# Swaps in a minibinder against a histidine kinase/HSP90-like ATPase domain

The target was a histidine kinase/HSP90-like ATPase domain-containing protein from Bacillota.

Target sequence: MNREKFNFIVPAKAENLSMVRLTTSAIASKSNFSIEKIEDLKLCISEICNIIIKSESSEVFNIEYFLESEEIEVSIVGLEKPKQELEDIEMSKMILKALIEDVTFSKDHIKIRLIV

Starting minibinder: SSDDVARAERALEAIKRLPKKDRQEPLEILKAYIASVEREVDLSTEEGRRAFRALRELRRRVEELERQ

Computed backbone of the complex, before any changes:
Amino acid sequence: MNREKFNFIVPAKAENLSMVRLTTSAIASKSNFSIEKIEDLKLCISEICNIIIKSESSEVFNIEYFLESEEIEVSIVGLEKPKQELEDIEMSKMILKALIEDVTFSKDHIKIRLIV
Amino acid sequence: SSDDVARAERALEAIKRLPKKDRQEPLEILKAYIASVEREVDLSTEEGRRAFRALRELRRRVEELERQ
Repeated sequence: MNREKFNFIVPAKAENLSMVRLTTSAIASKSNFSIEKIEDLKLCISEICNIIIKSESSEVFNIEYFLESEEIEVSIVGLEKPKQELEDIEMSKMILKALIEDVTFSKDHIKIRLIV
Repeated sequence: SSDDVARAERALEAIKRLPKKDRQEPLEILKAYIASVEREVDLSTEEGRRAFRALRELRRRVEELERQ
């Protein structure tokens, strides 16, 4: 089964969040995900993007999508040590873990995996 | 701001997906966030007054969920 890769890079600014959500929706729609799961993925990616903006851990949203017929993996990569600690980071992590069980927080990337 | 209210609402909807036994800590986190946003609302503006009312309603919904 072949795996499609998409790369998407835009400045890490709030004005680009709608573009990130649209791109995510378009890519995920190529597979058999329910509307509810696609919306959950979009919310998770938006929340990660907000973390990046507020923590100043990257000047860009650098997003890698790996798509299969029954799975999508999304990695937001190129993250550096946060320049600012966020008081509401716990709320962001709570949202992510409640919406998508398979979320990995690493030093230089955050990875989400969603299975149909 | 309106973005903060929407985020709080999304957080509440996410918490509802958790098993009841796992909601206590997330709800405490959400309550703290709502309180922090309420402290920064500008009640002299219409936008601020709408946000304040929306946050009050969210707080009520949080309290209802805690009782379940």

All structures and outcomes here were computed, and none was confirmed by experiment.

## 1. R7Y+P26I

In binder helix 1, R7 formed salt bridges with target E47 and D88, hydrogen-bonded to S92 and lay against M91; in helix 2, P26 touched target M94. Introducing R7Y+P26I lowered predicted affinity relative to the start, the first incumbent. No reliable pose emerged, but losing arginine's charge was a plausible cause.

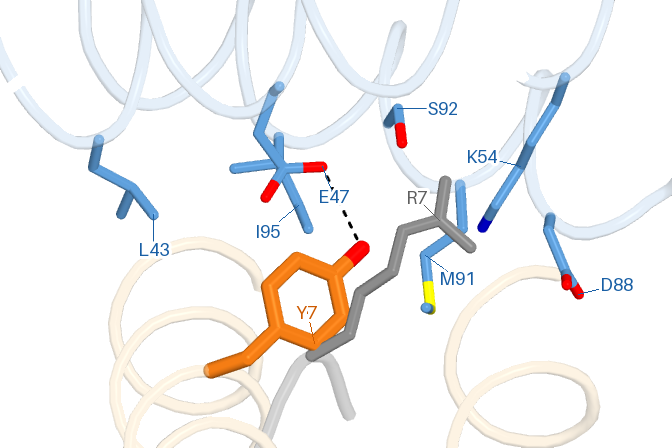
R7Y near target E47, D88 and M91, with the old side chain gray, the new one orange and target residues blue. Throughout, dashed lines are the polar contacts of just the one model drawn; the discussion ignores those that don't recur across predictions.

## 2. A11S+R17H

Along helix 1, A11 sat against target M91 and I95, and R17 paired with target E36 and D40. With A11S+R17H, what came back was a decline in modelled binding. The pose was uncertain; serine may have suited the greasy patch poorly, and mostly neutral histidine would weaken the charge pairing.

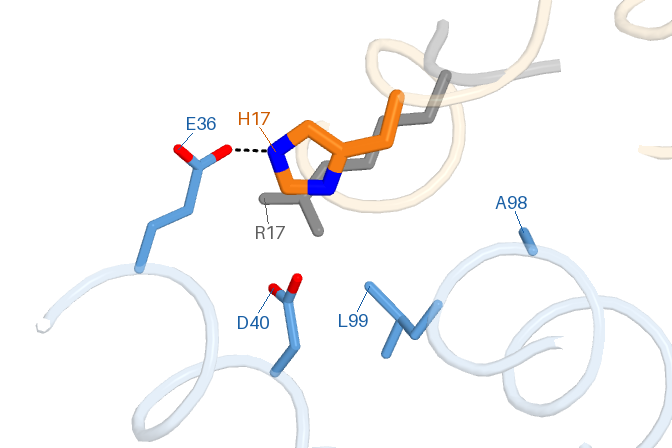
R17H near target E36 and D40.

## 3. R10Q+R17Q

This candidate neutralized two helix 1 arginines: R10, resting on target L43, and R17, facing target E36 and D40. Once R10Q+R17Q was introduced, the predicted interaction weakened. Without a dependable pose, reduced attraction to the acidic target surface was only an inference.

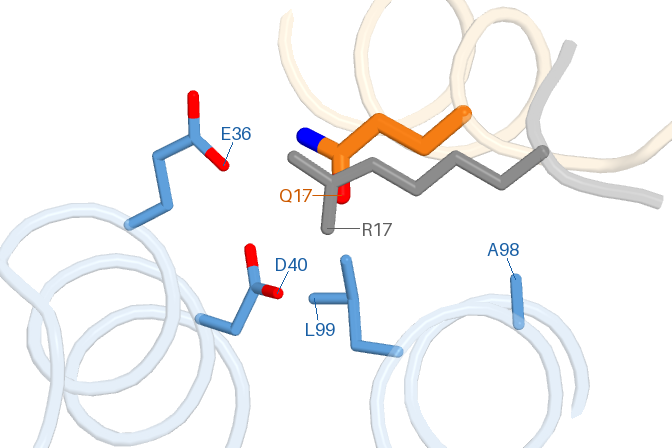
R17Q beside target E36 and D40.

## 4. R7Q+L18D

Binder R7 bridged target E47 and D88, while L18, in the loop after helix 1, leaned on target A98. R7Q+L18D came out behind the incumbent in the prediction. The binder could not be placed confidently; both swaps made it more negative, probably a liability against these acids.

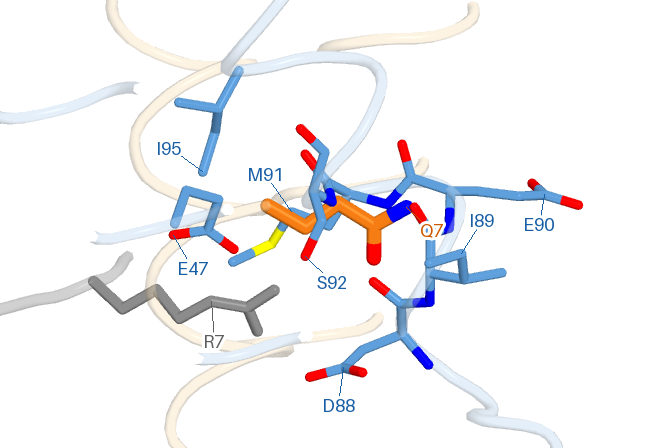
R7Q laid onto the earlier pose, near target E47, D88 and S92.

## 5. Y33W+S36A

In helix 2, Y33 lay against target D88 and M91, and S36 had no steady partner. In the presence of Y33W+S36A, predicted binding appeared enhanced, and this candidate became the incumbent.

W33 kept the M91 contact and hydrogen-bonded to D88, while A36 grazed target E87. Binder R7 gained a hydrogen bond to the D88 backbone, and I29 traded target M91 for M94. An indole offers both a broad nonpolar face and a donor, which may have suited neighbouring methionine and aspartate, though alanine's preference for helices could also have contributed.

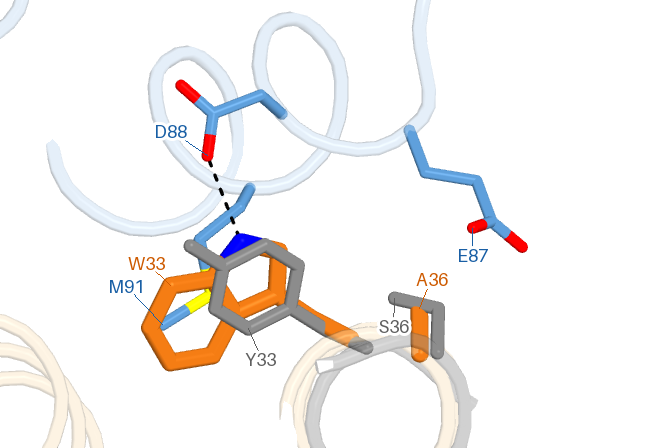
Y33W+S36A with target E87, D88 and M91.

## 6. L18K+L30T

Loop residue L18 touched target A98, and L30 in helix 2 touched target M91. L18K+L30T was expected to lower affinity sharply. No trustworthy pose resulted; replacing leucines with charged or smaller polar residues probably stripped away hydrophobic packing.

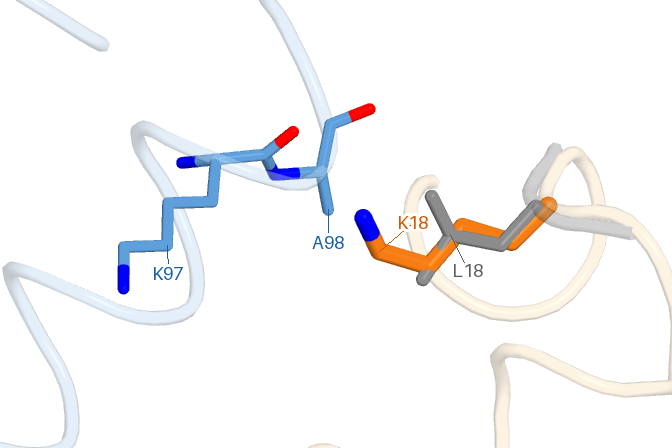
L18K laid onto the earlier pose, near target K97 and A98.

## 7. R7I+L30Y

Binder R7 held its polar network with target E47, D88 and S92, and shared target M91 with L30. Introducing R7I+L30Y greatly lowered computed affinity. The pose was unresolved, but isoleucine could not have reproduced that network, and tyrosine may have crowded M91.

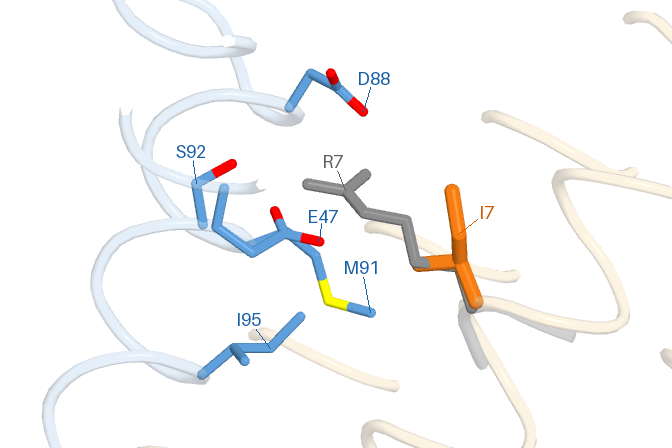
R7I laid onto the earlier pose, among target E47, D88, M91 and S92.

## 8. R10L+A11W

Binder R10 now only brushed target L43, while A11 nestled against target M91 and I95. With R10L+A11W, the result was a decline in predicted binding.

L10 contacted target L43, S46 and E47; W11 hydrogen-bonded to E47 and lay against D88 and M91. But the binder shifted, separating R7 from target M91 and I15 from target M94. The bulky ring probably made its contacts at the expense of the existing fit.

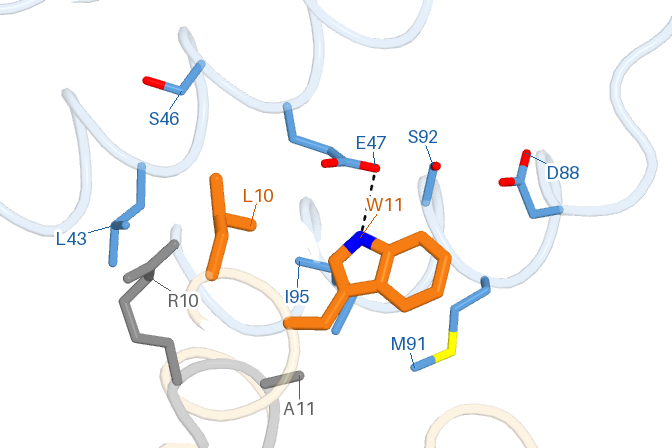
R10L+A11W with target L43, E47, D88 and M91.

## 9. A14I+E40R

A14 in helix 1 touched target L99, and E40 in helix 2 made no lasting contact. Once A14I+E40R was introduced, the modelled interaction strengthened greatly, and both swaps were carried forward.

I14 reached target A98 as well as L99, and R40 lightly touched target E85 and D88, although R7 lost its bond to the D88 backbone. Isoleucine plausibly filled spare hydrophobic space while the charge reversal complemented an acidic patch. Their contributions could not be separated.

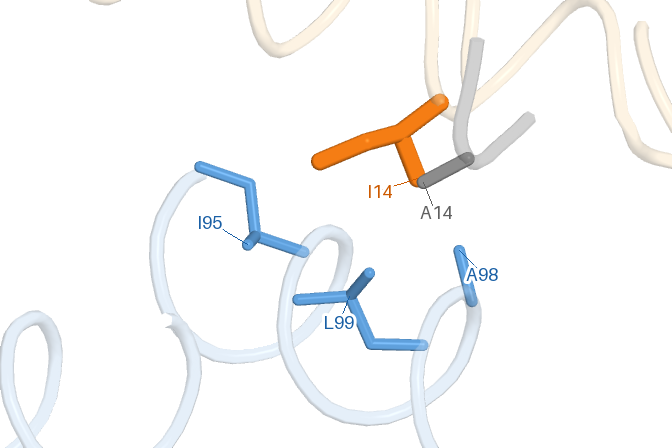
A14I near target I95, A98 and L99.

## 10. P26R+L30M

In helix 2, P26 rested on target M94 and L30 on target M91. The prediction put P26R+L30M far behind the incumbent. In a shifted pose, both new residues met target A98, and R26 formed a salt bridge with target E101. Binder R7 and A11 lost target M91, suggesting that the new bridge could not repay the loss of central packing.

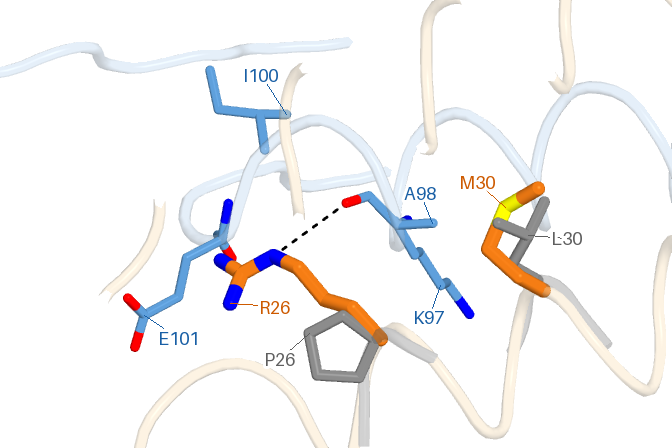
P26R+L30M near target A98 and E101, with the old binder laid onto the new pose.

## 11. A32V+A36I

Both helix 2 alanines faced target E87, A32 only glancingly. In the presence of A32V+A36I, computed binding appeared essentially unaffected, so the incumbent stayed. The larger residues met E87 much as before, while binder A11 lost target M91. This edge seemed to tolerate bulk without rewarding it.

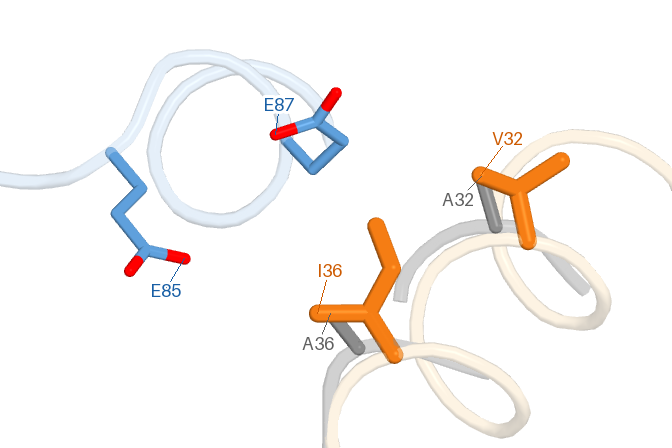
A32V+A36I beside target E85 and E87.

## 12. A11F+I29M

Binder A11 contacted target M91 and I95, and I29 in helix 2 spanned target E90, M91 and M94. A11F+I29M was expected to reduce affinity severely. No convincing pose was found. Position 11 may again have lacked room for a ring, though the methionine could have shared the blame.

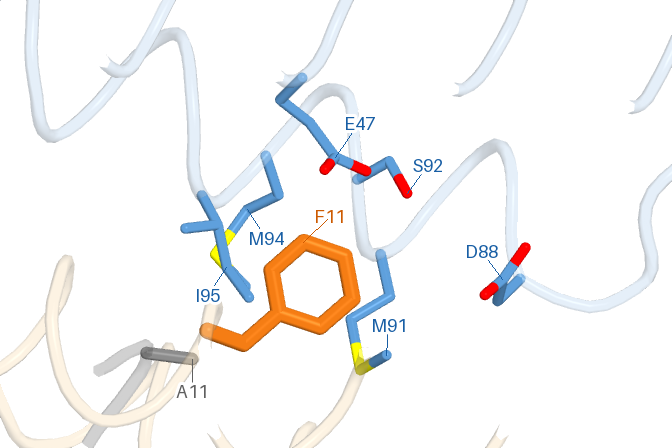
A11F among target E47, M91 and I95.

## 13. S2G+L65E

Neither S2 in helix 1 nor L65 in helix 3 steadily touched the target. Introducing S2G+L65E kept predicted affinity about the same, and neither swap was retained. Although binder A11 lost target M91, both new residues stayed off the interface, which probably explained the indifference.

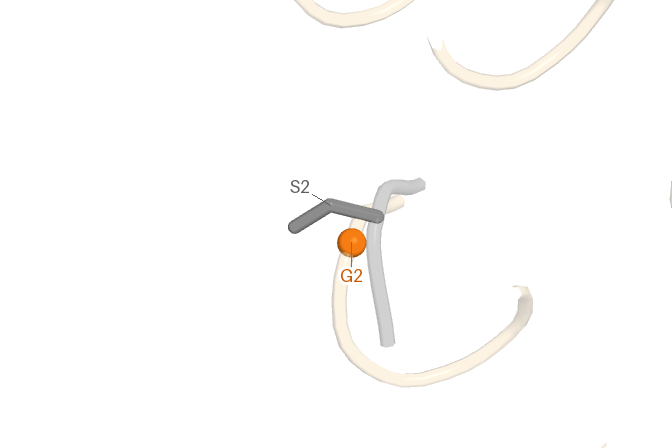
S2G, with no target residue close enough to draw.

## 14. A8G+E9R

In helix 1, A8 skimmed target M91 and E9 had no regular partner. With A8G+E9R came an improvement in predicted binding, and a new incumbent.

The contacts did not explain it. G8 still skimmed M91, R9 found no partner, W33 lost its packing against target E87, and R40 approached the like-charged target K54. A more positive binder may have been drawn to the acidic surface at longer range.

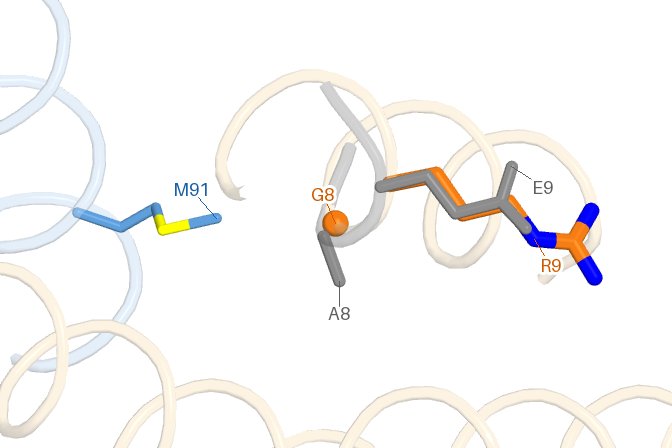
A8G+E9R near target M91.

## 15. R7T+R17Q

Binder R7 paired with target E47 and D88, and R17 with target D40. Once R7T+R17Q was introduced, the computed interaction weakened drastically. T7 merely brushed target M91 and I95, and Q17 held nothing. Binder A11, I14 and L18 also lost packing, so the salt bridges had probably helped seat the whole helix.

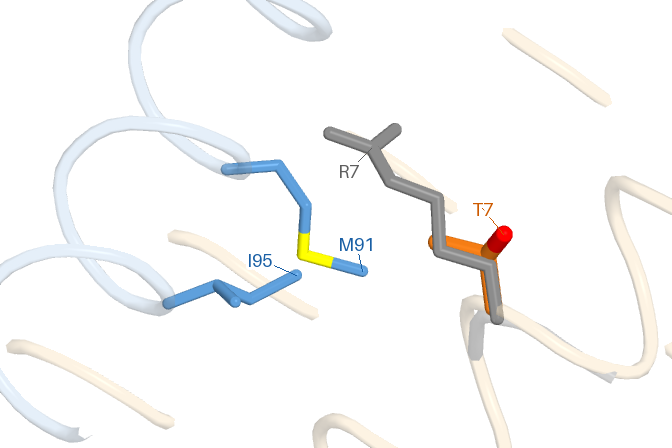
R7T near target M91 and I95, with the old binder laid onto the new pose.

## 16. I29N+W33F

Binder I29 lay against target E90 and M94, while W33 covered target M91 and hydrogen-bonded to D88. I29N+W33F was predicted to fall far behind the incumbent. The binder slid, taking N29 to target K97 and A98 and F33 to target M91, M94 and I95; R7 lost its D88 bridge. Removing the indole donor and an aliphatic contact together may have loosened the register of helix 2.

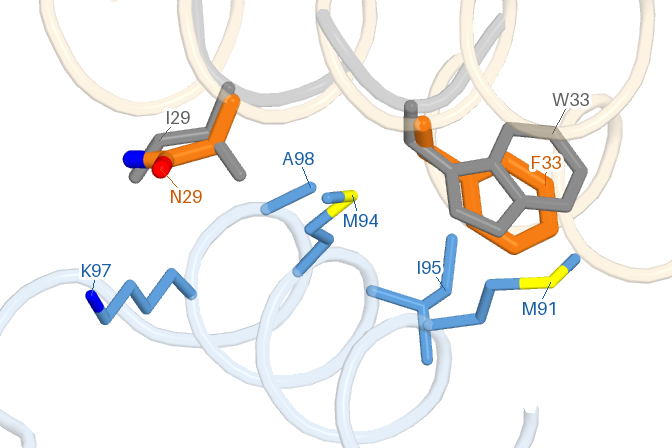
I29N+W33F near target M91, M94 and K97, with the old binder laid onto the new pose.

## 17. G8L+L18W

Binder G8 just reached target M91, and L18 sat on target A98. In the presence of G8L+L18W, modelled binding appeared greatly diminished. The binder docked differently, with L8 grazing target L99 and W18 on target M91 and M94. The original arrangement probably could not accommodate the added bulk.

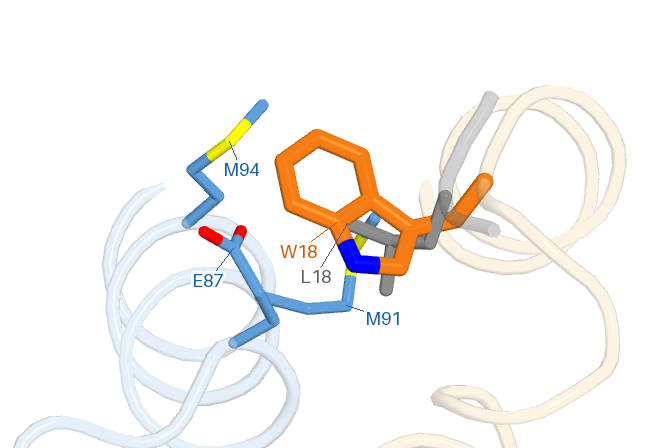
L18W near target E87, M91 and M94, with the old binder laid onto the new pose.

## 18. I14T+I15E

In helix 1, I14 contacted target L99 and I15 target M94. I14T+I15E was expected to cut affinity steeply. The placement was unreliable, but burying a hydroxyl and a carboxylate against nonpolar side chains would likely have been costly.

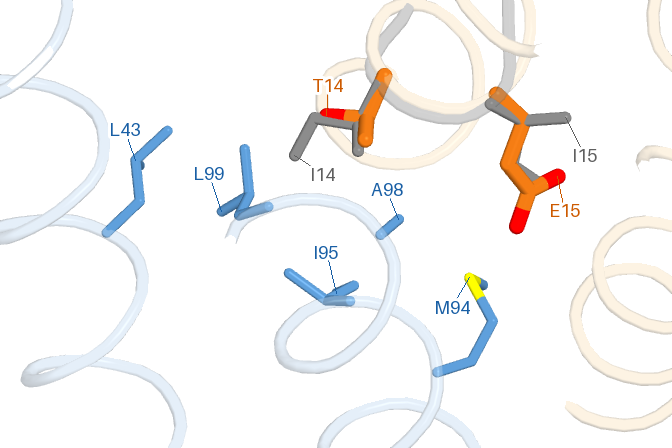
I14T+I15E laid onto the earlier pose, near target M94, I95 and L99.

## The resulting design

The best design was candidate 14, which carried A8G+E9R+A14I+Y33W+S36A+E40R. It had a confidently modelled interface and was predicted to bind far better than the start.

Final sequence: SSDDVARGRRALEIIKRLPKKDRQEPLEILKAWIAAVERRVDLSTEEGRRAFRALRELRRRVEELERQ

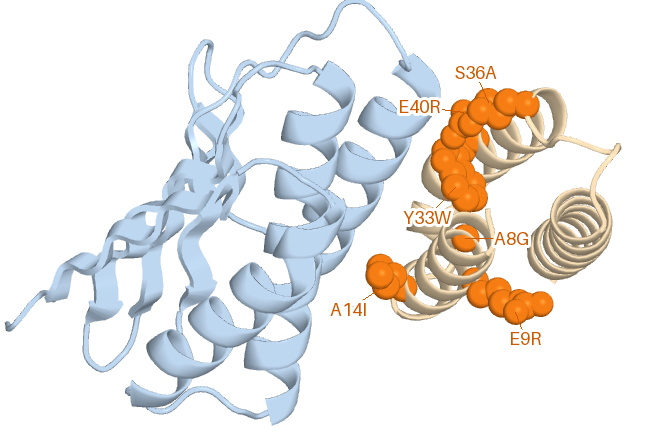
The whole final complex, with the target pale blue, the binder pale orange and side chains that differ from the start as orange spheres.

The predictions favored a binder that covered target M91, M94, I95, A98 and L99 with closely fitting nonpolar residues: a small alanine at 11, isoleucines at 14, 15 and 29, leucines at 18 and 30, and proline at 26. Tryptophan at 33 joined that packing to a hydrogen bond with target D88.

Around this patch they favored positive charge, with binder R7 pairing with target E47 and D88, R17 with target D40, R39 with target E87, and R40 with target D88. They disfavored candidates that removed R7 or R17, made the hydrophobic face polar, or put aromatic rings at binder positions 11, 18 or 30. Because every swap came paired with another, these preferences for individual positions remained inferences.